# Mutating a nanobody against a YCII-related domain-containing protein

The target was a YCII-related domain-containing protein from Micrococcaceae, or possibly one domain of it: MIYSLREGADRSAVMDVYPRHKAYYEEFRAAGGGLLALGPFQAPEPGLSSMGIFTSRGEAERFVAGDPFVLDGLAQPRLLEWNAVHLA

The starting binder was a nanobody (VHH): QVKLEESGGGSVQAGGSLRLSCAASGHINKILNMGWFRQVPGKEREGVARILTDDGSTWYADSVRDRFTISQDNAKNTVYLQMNSLKLEDTAIYYCTLVQVSSGPEAEVNLVWGQGTQVTVSS

Predicted complex (target, then binder):
Amino acid sequence: MIYSLREGADRSAVMDVYPRHKAYYEEFRAAGGGLLALGPFQAPEPGLSSMGIFTSRGEAERFVAGDPFVLDGLAQPRLLEWNAVHLA
Amino acid sequence: QVKLEESGGGSVQAGGSLRLSCAASGHINKILNMGWFRQVPGKEREGVARILTDDGSTWYADSVRDRFTISQDNAKNTVYLQMNSLKLEDTAIYYCTLVQVSSGPEAEVNLVWGQGTQVTVSS
Repeated sequence: MIYSLREGADRSAVMDVYPRHKAYYEEFRAAGGGLLALGPFQAPEPGLSSMGIFTSRGEAERFVAGDPFVLDGLAQPRLLEWNAVHLA
Repeated sequence: QVKLEESGGGSVQAGGSLRLSCAASGHINKILNMGWFRQVPGKEREGVARILTDDGSTWYADSVRDRFTISQDNAKNTVYLQMNSLKLEDTAIYYCTLVQVSSGPEAEVNLVWGQGTQVTVSS
């Protein structure tokens, strides 16, 4: 999963939503959701604000469907399937 | 292109009820959820209720919890909002929304908005 900020989103809007986003991903994980890693890029580029790594496409779909950043229209998700070796 | 058609808005006395409907039509990708936002003129829009299409899980804003009920008819790609015990502060434009995802190994997730329907609650 890759998030990009929607046109017109600013830093204050993101910071206002962030506590709901944090509560959301903590609850998703606590309920057994297949979220492995999540966070912003250190040096973000246009279209590449943050990323999440999921165990499956279905878990990524479930996550973005309820994420406050998506529902409030601040972030546009892209879902990218990749063939990864799970080392941990 | 997906289109959202809203209906059921209008005027009602405080304490009354309304039922909003929203049907998705056109070129529909996989719908992940449907729901409702509302906006009072001069204020920011706020989420009201949402339902996940897959398992029927629901979410409600605290201001409407126990008064509003969201439900779905997956066969018709339709969501309903039953609004009971309406208050003056529920007066707003209500927007149907959906979140959909395109197919393939690289897919976009989009939030789609309806045109909105007015709900007016009077004393």

Residues are numbered sequentially along each chain, not by an antibody scheme. The site combined a helical face, including target R57, E61, R62, V64, A65 and L71, with a strand running from target Q76 to L80. The binder's CDR1 and CDR2 loops and framework residue F37 met the helical face, while CDR3 lay along the strand, pairing backbone to backbone with target P77, L79 and E81.

All structures and binding changes came from a model's predictions, and none was measured. Each candidate was made by mutating the parent, the best binder at that point.

1. The first candidate carried E106D and N110D, and its predicted affinity improved. Binder D106 kept the salt bridge to target R78 and the packing against target L80, using a shorter acidic side chain. Binder N110 had hydrogen-bonded to target Q76, which D110 only grazed. These contacts did not explain the gain. Both mutations were carried forward.

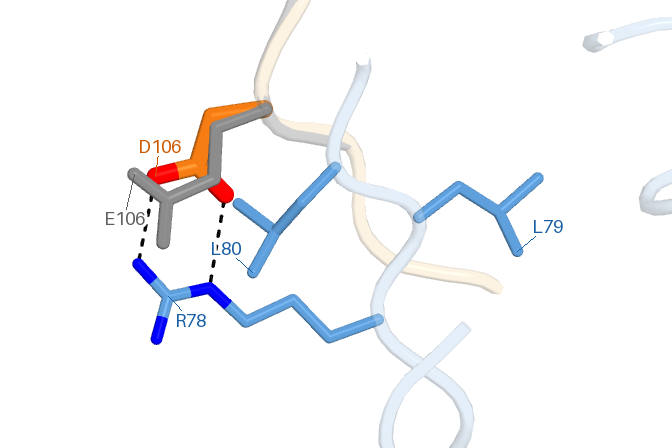
E106D is shown with the old side chain in gray, the new one in orange and target R78, L79 and L80 in blue. Throughout, dashed lines are the polar contacts of just the one model drawn; the text goes by what most predictions agree on, which may be fewer bonds.

2. In the L32N and V109W mutant, predicted binding was greatly diminished. Binder L32 had rested on target E61 and A65, and binder V109 had nestled among target V64, P77 and L79. The candidate could not be placed reliably on the target. Tryptophan may have been too bulky for that nonpolar patch, and asparagine a poor substitute for leucine's packing. The parent was kept.

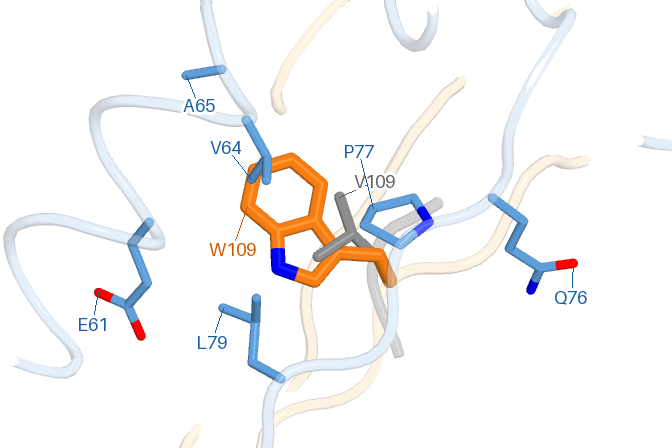
V109W is shown with nearby target residues, including V64, P77 and L79.

3. Relative to the parent, P105F with V109H sharply weakened the modelled association. Binder P105 had touched target E81 and bonded to its backbone, but no dependable structure emerged to show the new contacts. A polar histidine ring plausibly suited the hydrophobic surroundings of binder V109 poorly, although the two mutations were not separated. Neither was retained.

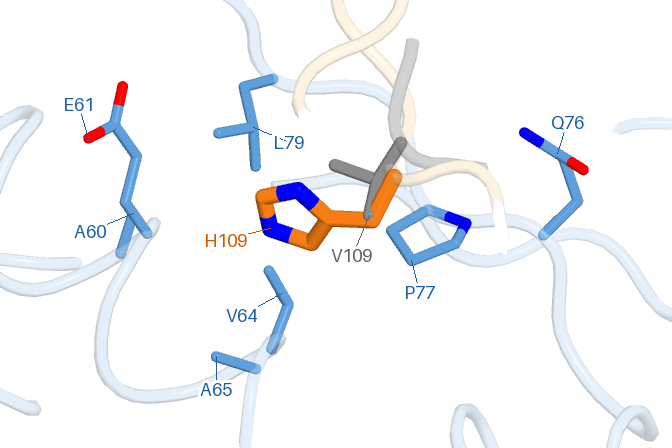
V109H is laid onto the parent's pose near target V64, P77 and L79.

4. A107P was modelled next, and it appeared to impair binding severely. Binder A107 had formed a backbone hydrogen bond with the backbone of target L79, and with proline the binding position became uncertain. Proline lacks an amide hydrogen and restricts the chain's shape, so it probably disrupted pairing with the target strand. Alanine stayed.

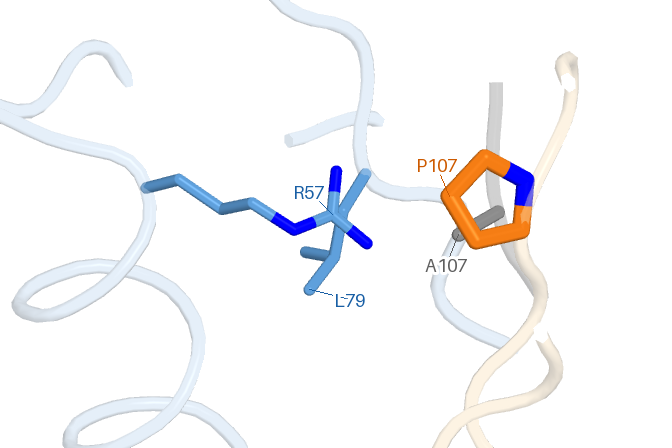
A107P is shown beside target R57 and L79.

5. With V109Y and D110S, predicted affinity worsened greatly. The model found no convincing arrangement for the complex. Binder D110 had only brushed target Q76, whereas binder V109 had packed against both helix and strand, making the large tyrosine the likelier cause. The parent was unchanged.

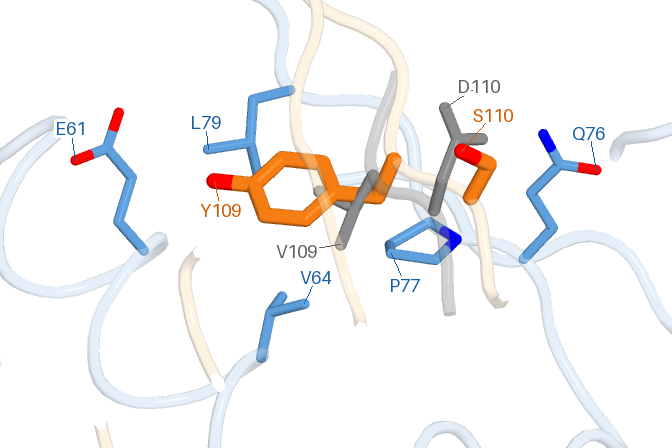
V109Y and D110S are shown with target E61, V64, Q76, P77 and L79.

6. The L52Y and P105Y mutant showed enhanced binding in the prediction. In the parent, binder L52 had made no consistent contact, but Y52 reached target A65. Binder Y105 kept proline's backbone bond and packing with target E81. Binder D54 and D55 gained salt bridges to target R62, while binder K30 stopped packing on target E61. The larger ring at position 52 may have settled CDR2 against the helix, though neither tyrosine was introduced alone. This candidate became the parent.

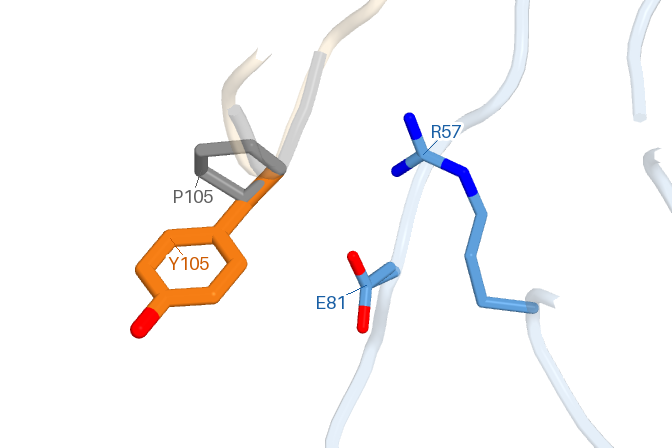
P105Y is shown beside target R57 and E81.

7. Compared with the new parent, the reversion D110N did not appreciably alter the predicted association. In this background, both aspartate and asparagine hydrogen-bonded to target Q76, so the charge seemed unnecessary. That hinted that E106D had mattered more in the first candidate, although the background had since changed. Binder D110 was retained.

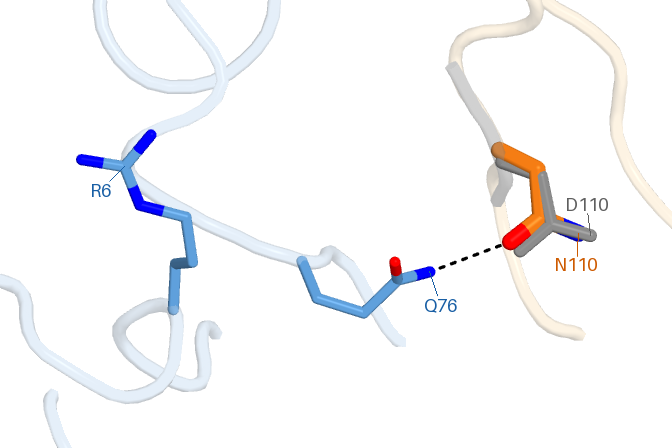
D110N is shown with target R6 and Q76.

8. When N33S was modelled, it appeared to enhance binding. Serine preserved this CDR1 position's hydrogen bond to the backbone of target A65 and also packed against that residue. Binder K30 regained its packing on target E61. A smaller polar side chain probably let the loop sit closer to the helix without giving up the bond. S33 was carried forward.

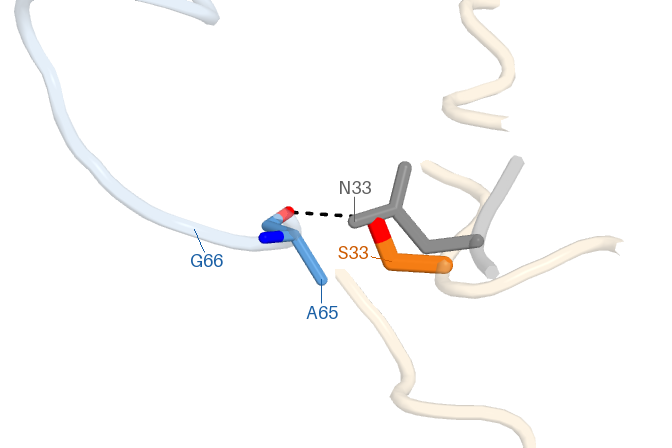
N33S is shown next to target A65 and G66.

9. The next candidate combined S33M and A107G, and its computed affinity worsened. Binder M33 lost serine's hydrogen bond and only skimmed target A65 and L71, while binder L32 also left A65. Binder G107 still paired with target L79, and binder D106 gained a backbone bond to target R78. However, the backbone bonds from binder G104 to target R57 and binder Y105 to target E81 disappeared. Methionine's length, glycine's flexibility or both may have loosened the fit. The parent was kept.

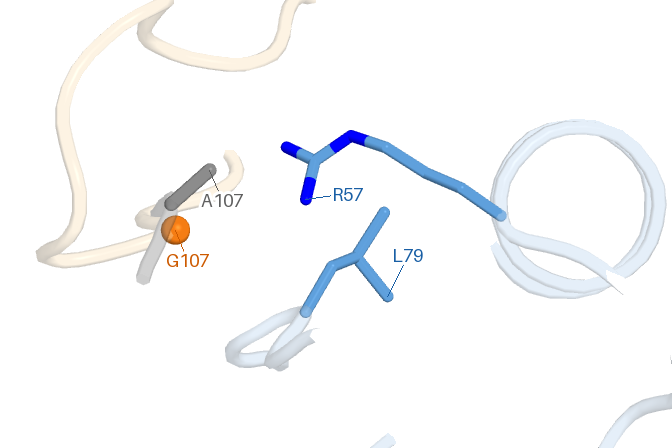
A107G is shown with target R57 and L79.

10. In the Y52D mutant, predicted binding was diminished. Binder Y52 had by then spread across target R62, A65 and G66, whereas aspartate made only marginal contact with R62. That arginine also lost its salt bridge to binder D54 and its hydrogen bond to binder S57. An extra acid near a positive charge thus seemed worth less than a broad ring supporting the loop. Tyrosine stayed.

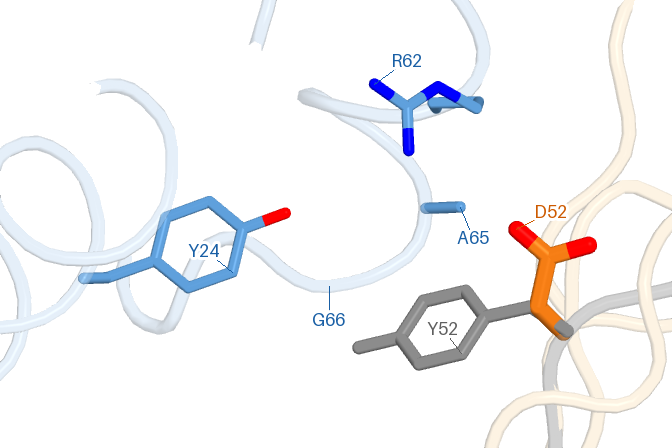
Y52D is shown among target Y24, R62, A65 and G66.

11. Relative to the parent, R50Y with Y105H left the modelled association about the same. Binder Y50 kept arginine's contact with target L71, packed on target G66 and bonded to its backbone. Binder H105 added a hydrogen bond to target E81 while preserving the existing contacts. Elsewhere, binder F37 reached target D72 and binder Y52 bonded to target Y24, but packing was lost between binder K30 and target E61 and between binder V99 and target A65. Gains and losses may have cancelled, and neither mutation was adopted.

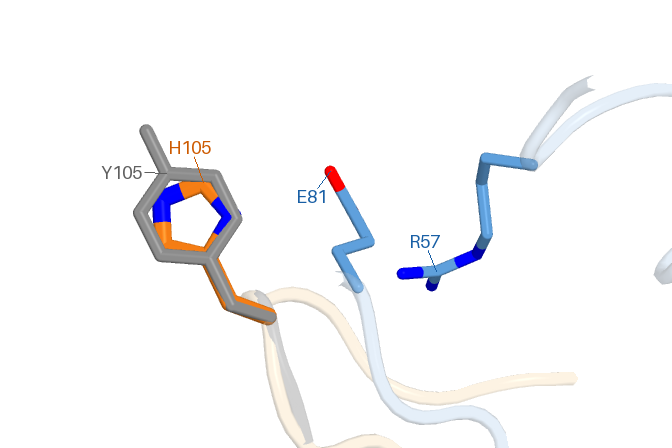
Y105H is shown beside target R57 and E81.

12. Modelled together, S33R and V109S appeared to impair binding severely. The resulting complex was too uncertain to read for contacts. Arginine may have crowded the close approach of binder S33 to target A65, while serine at binder position 109 offered little nonpolar surface to target V64, P77 and L79. Either could have accounted for the loss, and both were dropped.

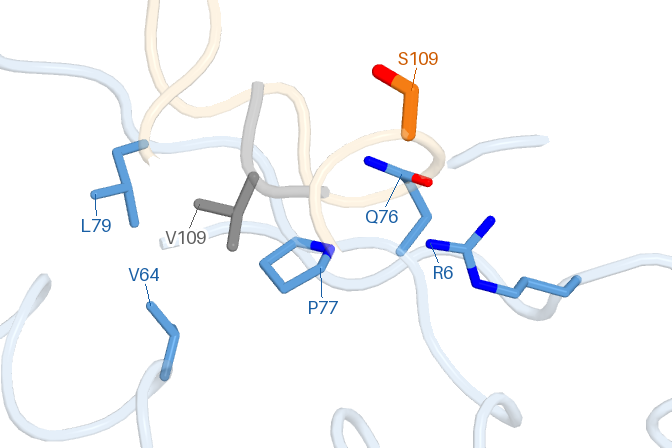
V109S is laid onto the parent's pose near target V64, Q76, P77 and L79.

13. For L32E with G104S, expected affinity fell steeply. Binder L32 had packed on target E61 and A65, and the backbone of binder G104 had bonded to target R57. No trustworthy placement was found for the candidate. The new glutamate may have been repelled by target E61, and serine may have disfavored a loop shape open to glycine. The parent remained.

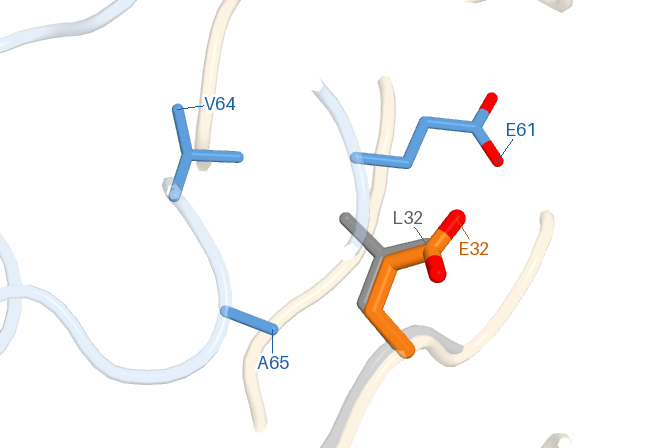
L32E is laid onto the parent's pose beside target E61, V64 and A65.

14. The V99M mutant had greatly diminished binding in the prediction. Binder V99, at the base of CDR3, had touched target A65, and methionine extended to target V64, V70 and L71 as well. Yet binder L32 and S33 lost their packing on target A65, and binder S57 lost its bond to target R62. The longer side chain seemed to gain its own contacts by propping the neighboring loops away from the helix. Valine was kept.

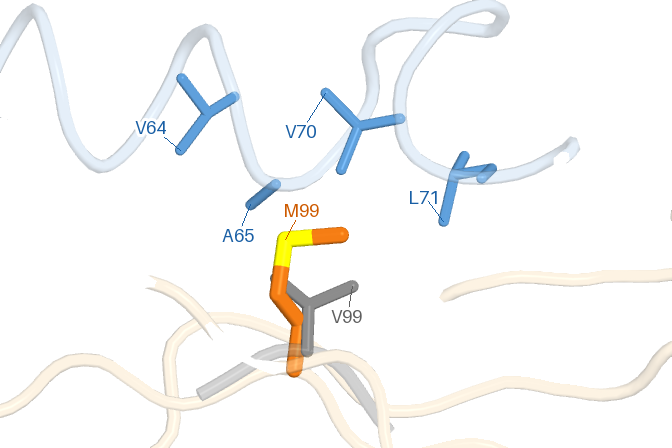
V99M is shown with target V64, A65, V70 and L71.

15. Against the parent, R50K with V109F weakened the computed association by a wide margin. Binder K50 traded contact with target L71 for packing and a hydrogen bond at target G66, and binder Y52 bonded to target Y24. Binder F109 retained valine's packing partners and reached target E61, but lost its backbone bonds to target Q76 and P77. Binder G104 and Y105 lost their backbone bonds too, and binder K30 no longer packed on target E61. The ring may have levered CDR3 off the strand, although lysine's share was unknown. Neither mutation was retained.

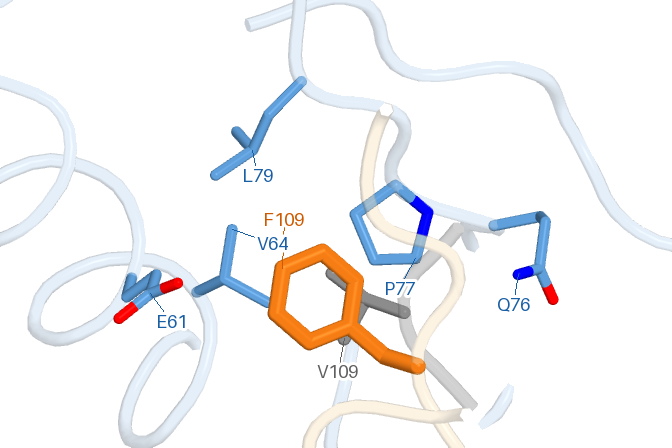
V109F is shown among target E61, V64, Q76, P77 and L79.

16. S102Y and A107L were modelled as a pair and appeared to impair binding greatly. The backbone of binder S102 had bonded to target R57, but Y102 made no lasting contact. Binder L107 still paired with target L79 and now pressed on target R57, which lost its bond to binder G104. Binder Y105 also lost its bond and packing with target E81. Added bulk at either position may have displaced the tip of CDR3. The parent was unchanged.

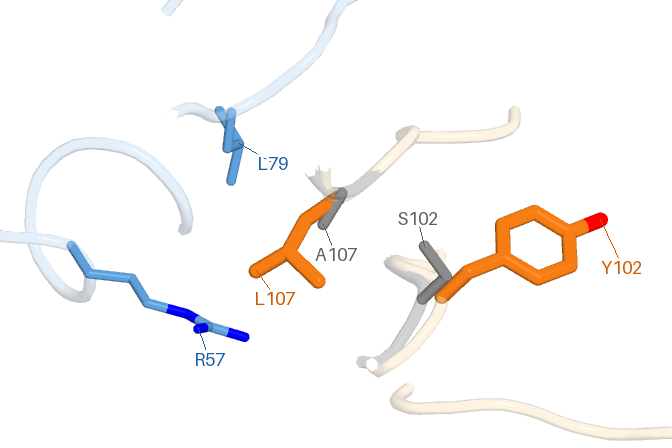
A107L and S102Y are shown with target R57 and L79.

17. With S57R in the binder's CDR2, predicted affinity was roughly maintained. Serine's hydrogen bond to target R62 gave way to a positive charge close to that arginine, and binder Y52 stopped packing on it. These unfavorable-looking changes did not explain the neutral result. Serine was kept.

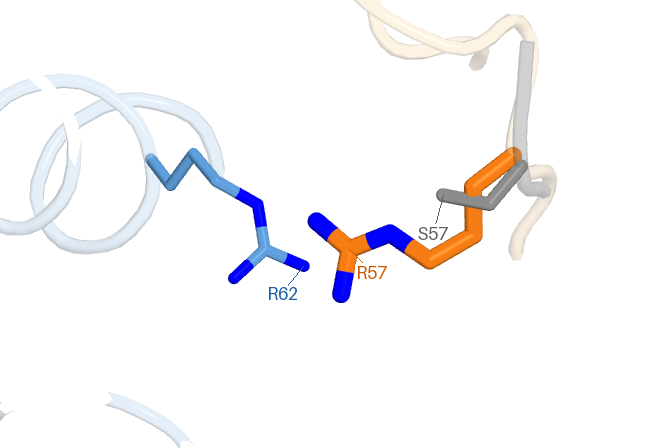
Binder mutation S57R is shown beside target R62.

The best design overall was candidate 8, which carried N33S, L52Y, P105Y, E106D and N110D. It was predicted to bind far better than the starting nanobody, with moderate confidence in the modelled interface.

Its sequence was: QVKLEESGGGSVQAGGSLRLSCAASGHINKILSMGWFRQVPGKEREGVARIYTDDGSTWYADSVRDRFTISQDNAKNTVYLQMNSLKLEDTAIYYCTLVQVSSGYDAEVDLVWGQGTQVTVSS

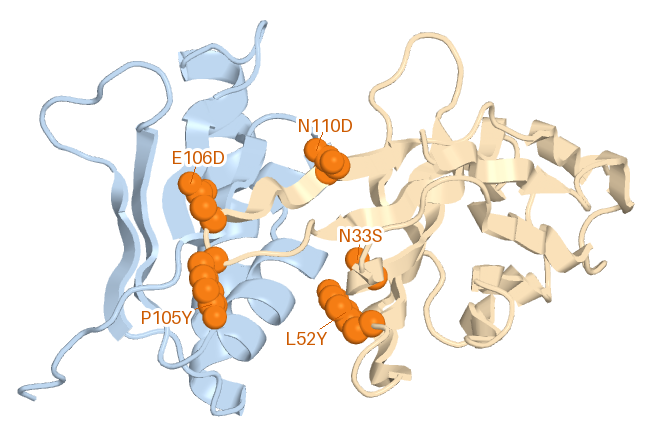
The final complex is shown with the target in pale blue, the binder in pale orange and the side chains that differ from the start as orange spheres.

Along the target strand, the predictions favored a CDR3 whose backbone could pair with target P77, L79 and E81 while also bonding to target R57. That went with alanine at binder position 107 and a compact, nonpolar valine at 109. Every candidate that replaced this valine fared far worse, although each carried a second mutation. An acid at binder position 106 complemented target R78. Binder position 110 accepted aspartate or asparagine, and 105 appeared to accommodate tyrosine or histidine.

On the helical face, the predictions favored a close fit around target A65, supplied by the binder's leucine at 32, small hydrogen-bonding serine at 33, broad tyrosine at 52 and valine at 99. Binder K30 complemented target E61, binder D54 and D55 complemented target R62, and binder F37, R50 and L111 covered target L71. In the binder, the clearest things to avoid were proline at 107, methionine at 99 and aspartate at 52. Paired mutations also argued against aromatic residues or serine at 109, long side chains at 33, polar ones at 32, and replacing the small residues at 102, 104 and 107. Extra contacts from a larger side chain did not improve predicted binding when they came at the cost of backbone pairing or the fit around target A65.